# Fitting a nanobody to a PadR regulator

A histidine sits at the end of a glycine-rich loop on our target, and its backbone makes hydrogen bonds with two loops of the starting nanobody. The target is a PadR family transcriptional regulator from Actinomycetes. Every structure and binding outcome here is a computed prediction, and none comes from an assay.

Target sequence: MDATQLLKGVLDAAVLAVVQREDGYGYDVVRRLRDAGLAEVGDASVYGTLRRLYAAGALSTYVVPSEGGPHRKYYSITPAGHELLGEQRAGWEQFSQTLTRLIAPSASAEAGPGSVTTPAPAPGSTPAPPPDPMSASAARTPEGADA

Starting nanobody: QVQLQESGGGLVAAGGSLRLSCAASGNILIFNVMGWYRQAPGKERELVASISYDGSTNYADSVKGRFTISRDNAKNTVYLAMASLKPEDTAVYYCAADLYDGYPPPELPEEDVDYWGQGTQVTVSS

A model of the two together, with the target as the first chain:
Amino acid sequence: MDATQLLKGVLDAAVLAVVQREDGYGYDVVRRLRDAGLAEVGDASVYGTLRRLYAAGALSTYVVPSEGGPHRKYYSITPAGHELLGEQRAGWEQFSQTLTRLIAPSASAEAGPGSVTTPAPAPGSTPAPPPDPMSASAARTPEGADA
Amino acid sequence: QVQLQESGGGLVAAGGSLRLSCAASGNILIFNVMGWYRQAPGKERELVASISYDGSTNYADSVKGRFTISRDNAKNTVYLAMASLKPEDTAVYYCAADLYDGYPPPELPEEDVDYWGQGTQVTVSS
Repeated sequence: MDATQLLKGVLDAAVLAVVQREDGYGYDVVRRLRDAGLAEVGDASVYGTLRRLYAAGALSTYVVPSEGGPHRKYYSITPAGHELLGEQRAGWEQFSQTLTRLIAPSASAEAGPGSVTTPAPAPGSTPAPPPDPMSASAARTPEGADA
Repeated sequence: QVQLQESGGGLVAAGGSLRLSCAASGNILIFNVMGWYRQAPGKERELVASISYDGSTNYADSVKGRFTISRDNAKNTVYLAMASLKPEDTAVYYCAADLYDGYPPPELPEEDVDYWGQGTQVTVSS
């Protein structure tokens, strides 16, 4: 499955999750997304998402001085951003559980009478969702040069 | 609170020159890209020119060769020298600036502007 297509549906949640873990400036968010395994995420997509989330009140910004260069704009998640992330996480969990069930291989090929079937879960039991597609390799990328 | 203040606008005959200045009050911010937008009556606001902290410049095609942007980081000031002015250059000119976001500076897209000036009128008579 093309990770780029999956990302189009969930980039807001990915950006909010990165910023929730630690405040960052724009390129820092790009780097963290790529380090988490979203290696093909485009810079323009991330900056557009940050701008949209800021305009929606899900992110706020503050200024950090830089010695000998331009001051930096950092992003921080707001209470509205936490709420939005929670909603998107829940929606992803439901969607991914449904999709995993639909595309999972059948318990066994039809081999005839006597085939062992996996017992259906009892009410109140749910199959584990698939791994979050945002699970990352541990690869680290150096930050760009400061101005 | 940081405020951008333009000066140097006015009325000028076609073929003439003007020099716009924009100074930031509150000198506690060092901007990444500074620049100029303009808006003519009935038109969308458009980028005229921008200059990064390191001196890299960008110009709209309509002003290349006639306008020169420069900046004085010590004075926290950006300038737009406008020569060979034409009636179509008539507009309100806005100073604009952004903050550093970790990238080599791109163009100064309108949606990325963090601080705007109040605008100064430039009128070029035929």

Numbering runs sequentially along each chain, without an antibody scheme. That histidine is the target's His71. The binder's CDR1 and CDR2 rest on its loop, while CDR3 runs along the adjoining strand and reaches the target's helices at Tyr27, Tyr47 and Arg51. Each mutant changes the binder and is compared with the reference, the best design so far.

## 1. Phe31 and Tyr53

Before we order phenylalanine 31 to glycine and tyrosine 53 to alanine, do they hurt binding? Yes, predicted binding suffers badly.

In the reference, Phe31 of CDR1 grazes the target's Pro70, and Tyr53 of CDR2 covers Gly69 and Pro70. The mutant has no reliable pose. Rings pack well against proline, so removing both may leave this loop unsupported.

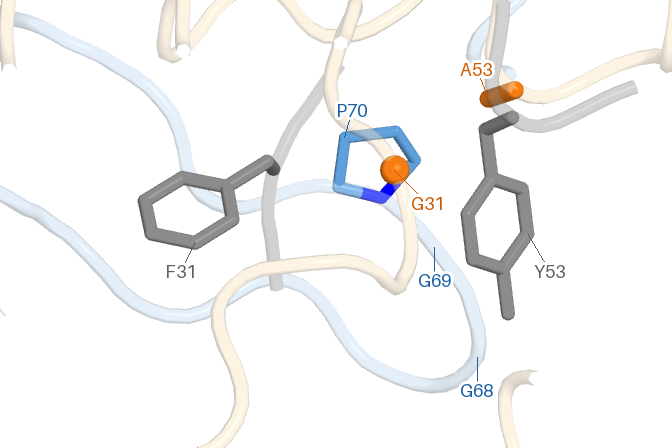
Phenylalanine 31 to glycine and tyrosine 53 to alanine on the reference pose near Gly69 and Pro70, with old side chains gray, new ones orange and target residues blue. Each close-up shows one of several predicted models, with close polar atoms joined by dashes; the text follows the consensus of the predictions, so the two can differ.

## 2. Leu99 and Glu111

Do leucine 99 to tryptophan and glutamate 111 to glycine leave binding intact? No, they are predicted to impair it.

These CDR3 residues lie against the target's Lys73 and Arg51, respectively, and the mutant's placement is uncertain. Tryptophan may crowd the strand, while glycine gives up an acid near a positive charge.

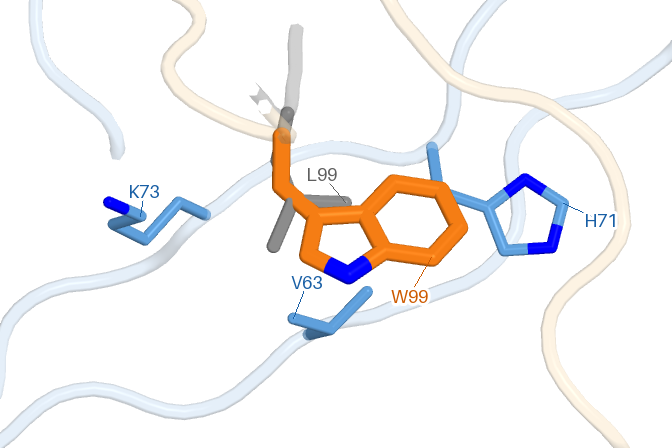
Leucine 99 to tryptophan beside the target's Val63, His71 and Lys73.

## 3. Tyr100 and Tyr103

With tyrosine 100 to serine and tyrosine 103 to phenylalanine, would binding get stronger? No, it is expected to weaken.

In CDR3, Tyr100 pairs its backbone with the target's His71 and Lys73 and leans on Arg72, while Tyr103 touches Asp43 and Tyr47. No dependable pose emerges. Serine could keep the backbone bonds, so lost packing or the missing hydroxyl at 103 may be responsible.

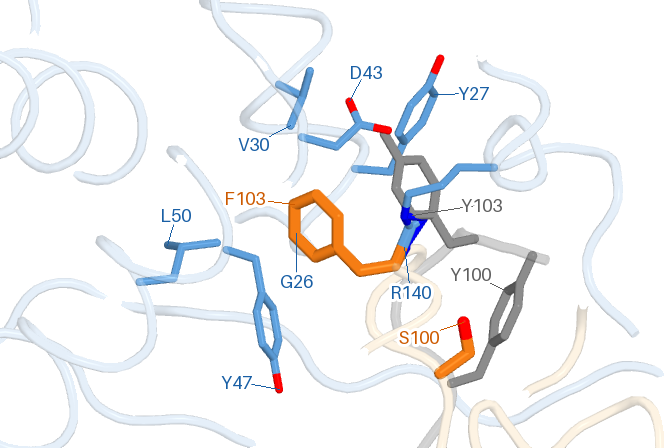
Tyrosine 100 to serine and tyrosine 103 to phenylalanine, with the target's Tyr27, Asp43 and Tyr47.

## 4. Ile30 and Tyr103

What should we expect from isoleucine 30 to tyrosine and tyrosine 103 to tryptophan? Probably weaker binding, according to the prediction.

Ile30 of CDR1 nestles against the target's Pro70 and His71, bonding to the latter's backbone. Both replacements add bulk at existing contacts, which could explain why the mutant cannot be placed with confidence.

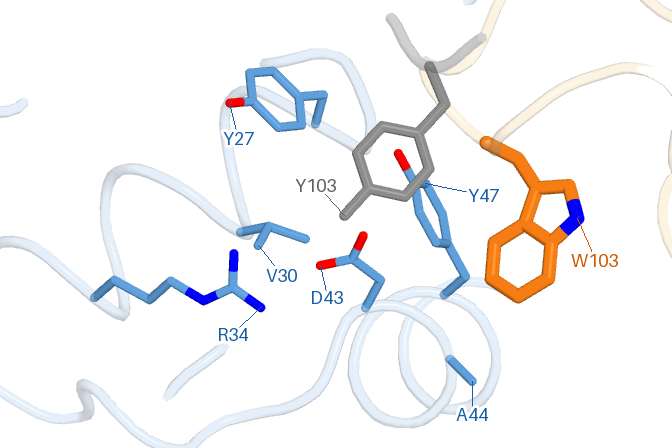
Tyrosine 103 to tryptophan near the target's Tyr27, Asp43 and Tyr47.

## 5. Ile30 and Tyr103 again

Were the binder to carry isoleucine 30 to threonine and tyrosine 103 to methionine, how would it fare? It is predicted to be on par with the reference, which stays.

Threonine, branched like isoleucine, packs on the target's Gly69 and Pro70, keeps the backbone bond to His71 and adds another hydrogen bond there. Met103 retains the target's Tyr47 and trades Asp43 for Arg51. The binder's Tyr53 also bonds to the target's Gly68 backbone. A ring at 103 seems dispensable here.

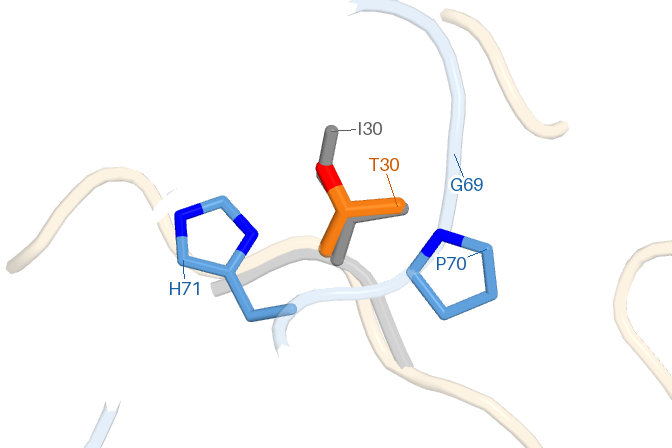
Isoleucine 30 to threonine against the target's Gly69, Pro70 and His71.

## 6. Ile30 and Tyr100

Before isoleucine 30 to alanine and tyrosine 100 to methionine go on the order sheet, do they harm binding? Yes, predicted binding drops sharply.

Both positions bond to the backbone of the target's His71, and the mutant finds no convincing pose. Their original side chains may hold those bonds in register.

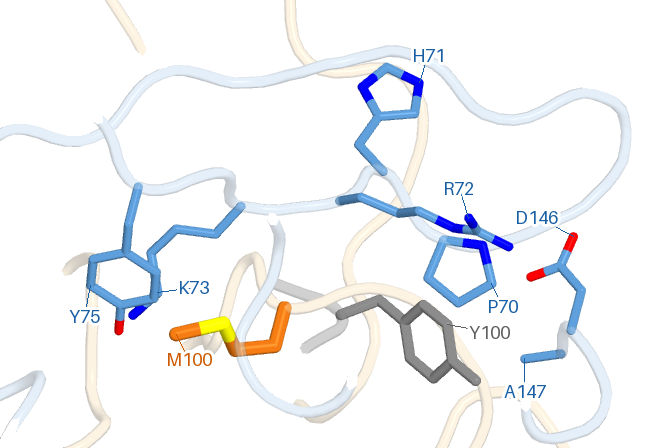
Tyrosine 100 to methionine on the reference pose, beside the target's His71, Arg72 and Lys73.

## 7. Tyr53 and Tyr103

Does binding survive tyrosine 53 to glycine and tyrosine 103 to phenylalanine unharmed? No, the prediction is weaker.

Glycine removes the ring covering the target's Gly69 and Pro70, and phenylalanine drops a hydroxyl from the ring near Asp43. With the pose unresolved, either loss could matter.

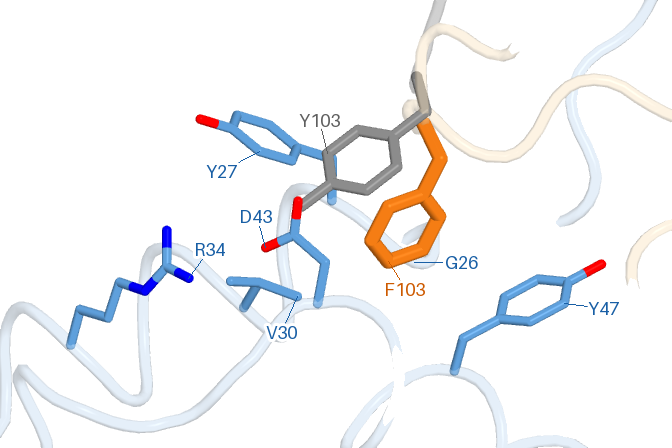
Tyrosine 103 to phenylalanine near the target's Tyr27, Asp43 and Tyr47.

## 8. Glu111 and Asp112

Would glutamate 111 to aspartate and aspartate 112 to isoleucine strengthen binding? Yes, predicted binding is far stronger, and this mutant becomes the reference.

Previously, Glu111 packed against the target's Arg51 while Asp112 formed the salt bridge. Now Asp111 makes that bridge, adds a backbone hydrogen bond to Arg51 and touches Tyr47. Ile112 also packs on Tyr47. The pair seems to satisfy the arginine while giving the aromatic ring a hydrophobic partner.

Elsewhere, the binder's Tyr53, Leu99 and Tyr100 gain the target's Gly68, Val63 and Tyr25, respectively. The binder's Tyr103 now rests on the target's Tyr27.

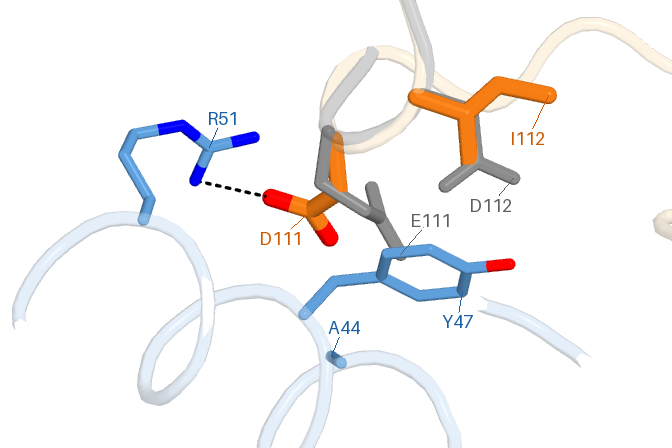
Glutamate 111 to aspartate and aspartate 112 to isoleucine in the new pose, by the target's Ala44, Tyr47 and Arg51.

## 9. Tyr103 and Ile112

What might tyrosine 103 to phenylalanine and isoleucine 112 to valine do to binding? They are predicted to weaken it greatly.

Phe103 keeps the target's Tyr27 and adds Asp43 and Tyr47, and Val112 still reaches Tyr47. However, the binder's Asp111, Tyr53 and Tyr100 lose the target's Tyr47, Gly68 and Tyr25, respectively. The smaller side chains may subtly shift the fit.

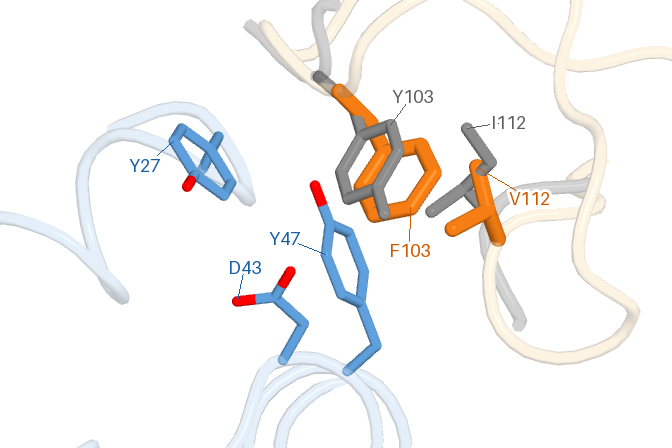
Tyrosine 103 to phenylalanine and isoleucine 112 to valine among the target's Tyr27, Asp43 and Tyr47.

## 10. Leu99 and Tyr103

How would a binder with leucine 99 to phenylalanine and tyrosine 103 to aspartate fare? Far worse than the reference, the prediction says.

Phe99 adds the target's His71 to leucine's contacts with Val63 and Lys73. Asp103 hydrogen-bonds to the target's Tyr27 but sits close to Asp43, so repulsion is a plausible cost. The binder's Asp114 gains a salt bridge to the target's Arg51, while its Tyr100 trades the target's Tyr25 and Pro70 for Tyr47.

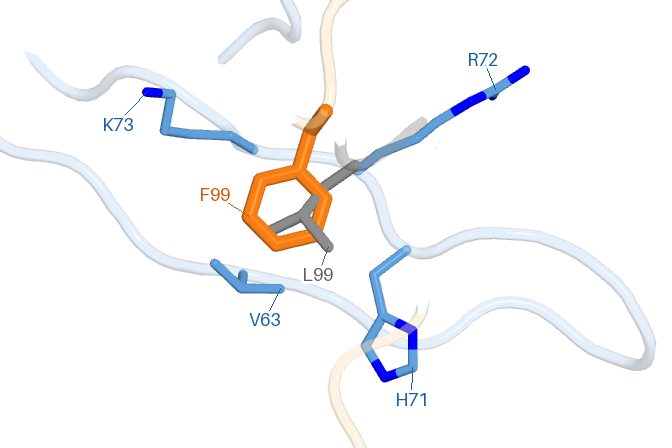
Leucine 99 to phenylalanine against the target's Val63, His71, Arg72 and Lys73.

## 11. Leu29 and Leu99

Before we order leucine 29 to phenylalanine and leucine 99 to isoleucine, do they hurt binding? No, they help in the prediction, and both carry forward into a new reference.

Leu29 of CDR1 only brushes the target's Gly69 and Pro70 in the outgoing reference, whereas Phe29 packs on Val63 and His71. Ile99 keeps the target's Val63 and Lys73 and adds His71 and Arg72. Together they appear to cover the strand surface better. The binder's Ile30 gains another hydrogen bond to His71, though its Tyr100 leaves the target's Pro70.

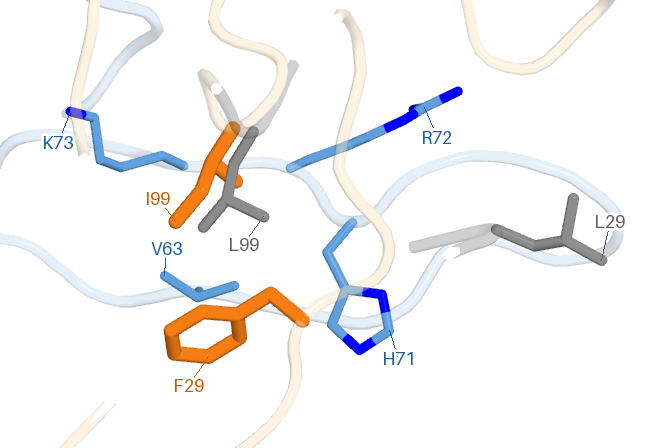
Leucine 29 to phenylalanine and leucine 99 to isoleucine against the target's Val63, His71, Arg72 and Lys73.

## 12. Gly102 and Pro104

Do glycine 102 to proline and proline 104 to arginine preserve binding? No, they are predicted to damage it severely.

In CDR3, Gly102 makes a backbone hydrogen bond to the target's Arg31, and Pro104 rests on Tyr27. The mutant has no trustworthy pose. Replacing a flexible glycine and a rigid proline probably reshapes this turn.

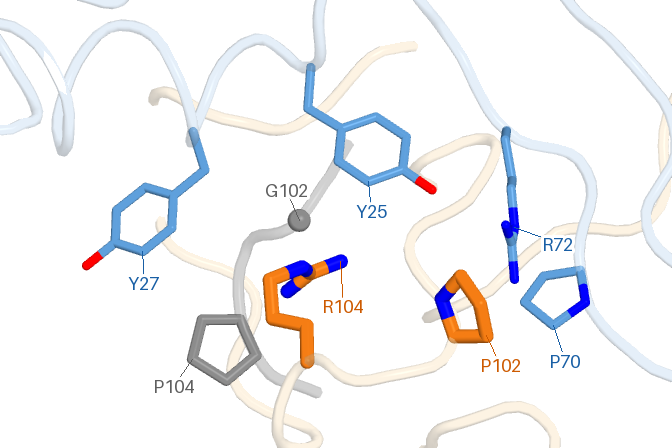
Glycine 102 to proline and proline 104 to arginine on the reference pose, near the target's Tyr25 and Tyr27.

## 13. Ile99 and Gly102

With isoleucine 99 to valine and glycine 102 to proline, would binding tighten? No, it is expected to be much weaker.

Valine has less reach toward the target's Val63 and His71, and proline constrains the backbone that bonds to Arg31. The pose is again uncertain, which casts suspicion on the shared proline without isolating it.

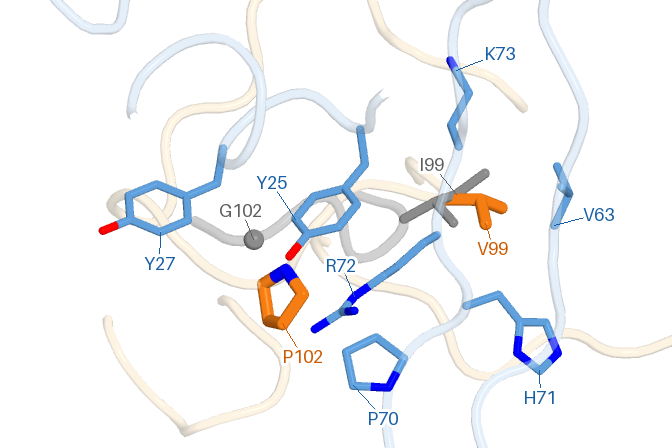
Isoleucine 99 to valine and glycine 102 to proline, with the target's Tyr27, Val63 and His71.

## 14. Ile99 and Tyr103

What should isoleucine 99 to leucine and tyrosine 103 to proline do to binding? Weaken it greatly, by prediction.

No clear pose results. Leucine has served at 99 in earlier references, so proline is the likelier cause: it removes the aromatic ring on the target's Tyr27 and restricts the loop.

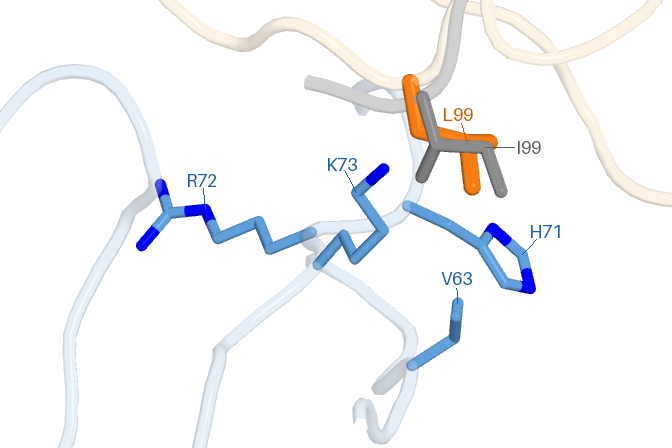
Isoleucine 99 to leucine on the reference pose, by the target's Val63, His71 and Lys73.

## 15. Tyr53 and Tyr103 again

Were the binder to carry tyrosine 53 to aspartate and tyrosine 103 to glutamate, how would it compare? It is predicted to fall far behind the reference.

Acids replace the rings lying on the target's Pro70 and Tyr27, and the mutant cannot be reliably positioned. Burying charge is costly, and Glu103 might also repel the target's Asp43.

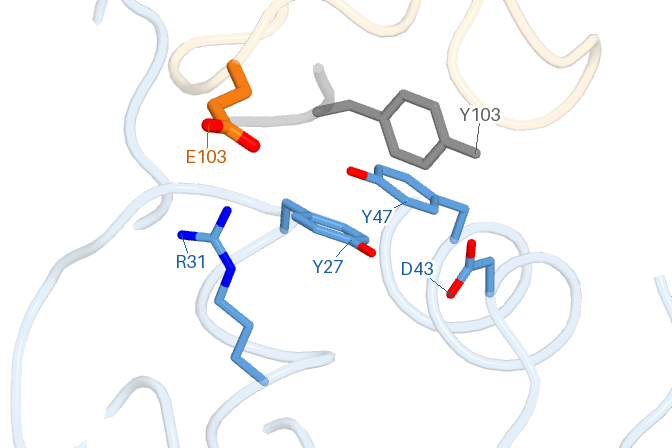
Tyrosine 103 to glutamate on the reference pose, near the target's Tyr27, Arg31 and Asp43.

## 16. Glu107 and Ile112

Before glutamate 107 to threonine and isoleucine 112 to leucine are ordered, do they cost any binding? Yes, a great deal in the prediction.

Position 107 of CDR3 has no lasting target contact either way. Leu112 leaves the target's Tyr47 and merely skims Arg51, and the binder's Ile30 loses a hydrogen bond to the target's His71. Branching at 112 probably matters, although Thr107 could alter the loop indirectly.

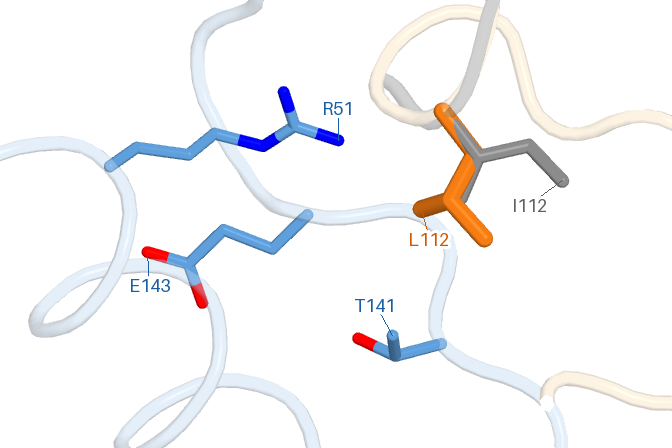
Isoleucine 112 to leucine in the mutant's pose, near the target's Arg51.

## 17. Ile30 and Asp114

Do isoleucine 30 to valine and aspartate 114 to glycine leave binding intact? No, predicted binding is heavily impaired.

Valine trims the side chain on the target's Pro70 and His71, and glycine removes CDR3's salt bridge to Lys73. The pose becomes doubtful. Since the similarly sized threonine was tolerated at 30 earlier, the lost bridge seems the likelier explanation.

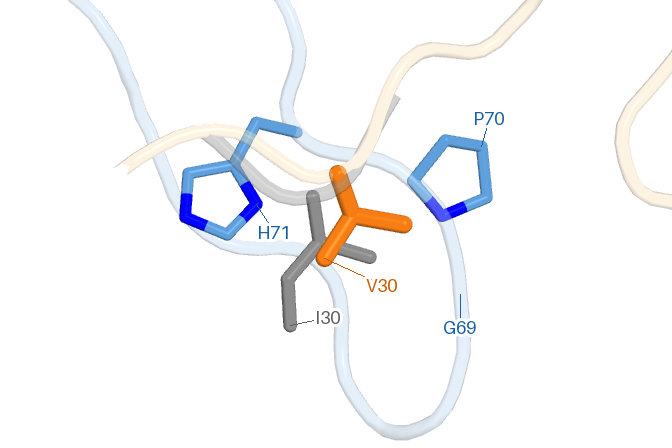
Isoleucine 30 to valine beside the target's Gly69, Pro70 and His71.

## 18. Asn32 and Ile99

Would asparagine 32 to valine and isoleucine 99 to leucine make binding stronger? No, it is predicted to weaken sharply.

Val32 in CDR1 touches the target's Pro70 just as asparagine does, while Leu99 loses Arg72. The binder's Ile30 gains the target's Gly69, but its Tyr53, Asp101 and Pro104 lose the target's Gly69, Gly26 and Tyr27, respectively. These modest shifts do not fully explain so large a drop.

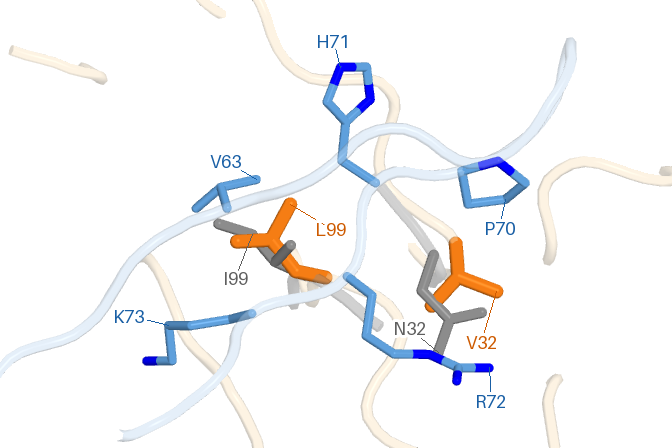
Asparagine 32 to valine and isoleucine 99 to leucine near the target's Val63, Pro70 and Arg72.

## What this target wants

The best design is mutant 11, carrying Phe29, Ile99, Asp111 and Ile112. It has a confidently modelled interface and is predicted to bind far better than the start.

Final nanobody: QVQLQESGGGLVAAGGSLRLSCAASGNIFIFNVMGWYRQAPGKERELVASISYDGSTNYADSVKGRFTISRDNAKNTVYLAMASLKPEDTAVYYCAADIYDGYPPPELPEDIVDYWGQGTQVTVSS

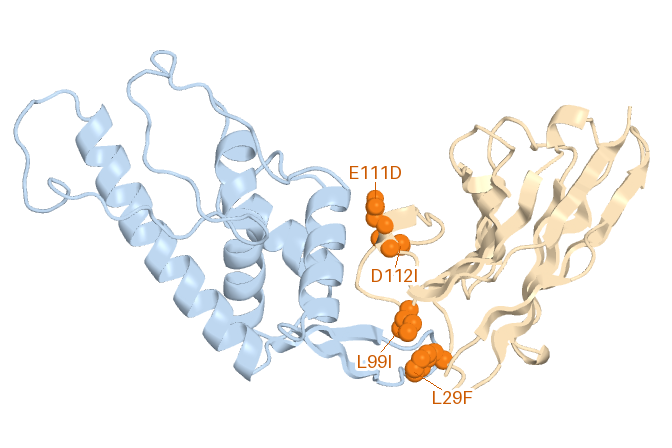
The final complex, with the target pale blue, the binder pale orange and side chains that differ from the start as orange spheres.

Along the target's loop and strands, the predictions favor phenylalanine at binder position 29 and isoleucine at 99, covering Val63 and His71. They favor a branched residue at 30 and tyrosine at 100, both bonded to the target's backbone, with Asn32 and Tyr53 against Pro70 and Asp114 paired with Lys73.

On the helices, they favor keeping the binder's Asp101, Gly102, Tyr103 and Pro104 around the target's Tyr27, Arg31 and Tyr47. They also favor aspartate at 111, whose final contacts are the target's Ala44 and a backbone hydrogen bond to Arg51, beside isoleucine at 112 on Tyr47.

Replacements always come in pairs here, so individual credit remains an inference. Still, the predictions argue against stripping the ring from 53, putting acids at 103 near the target's Asp43, introducing proline at 102 or 103, and assuming that valine or leucine can stand in for isoleucine at 112.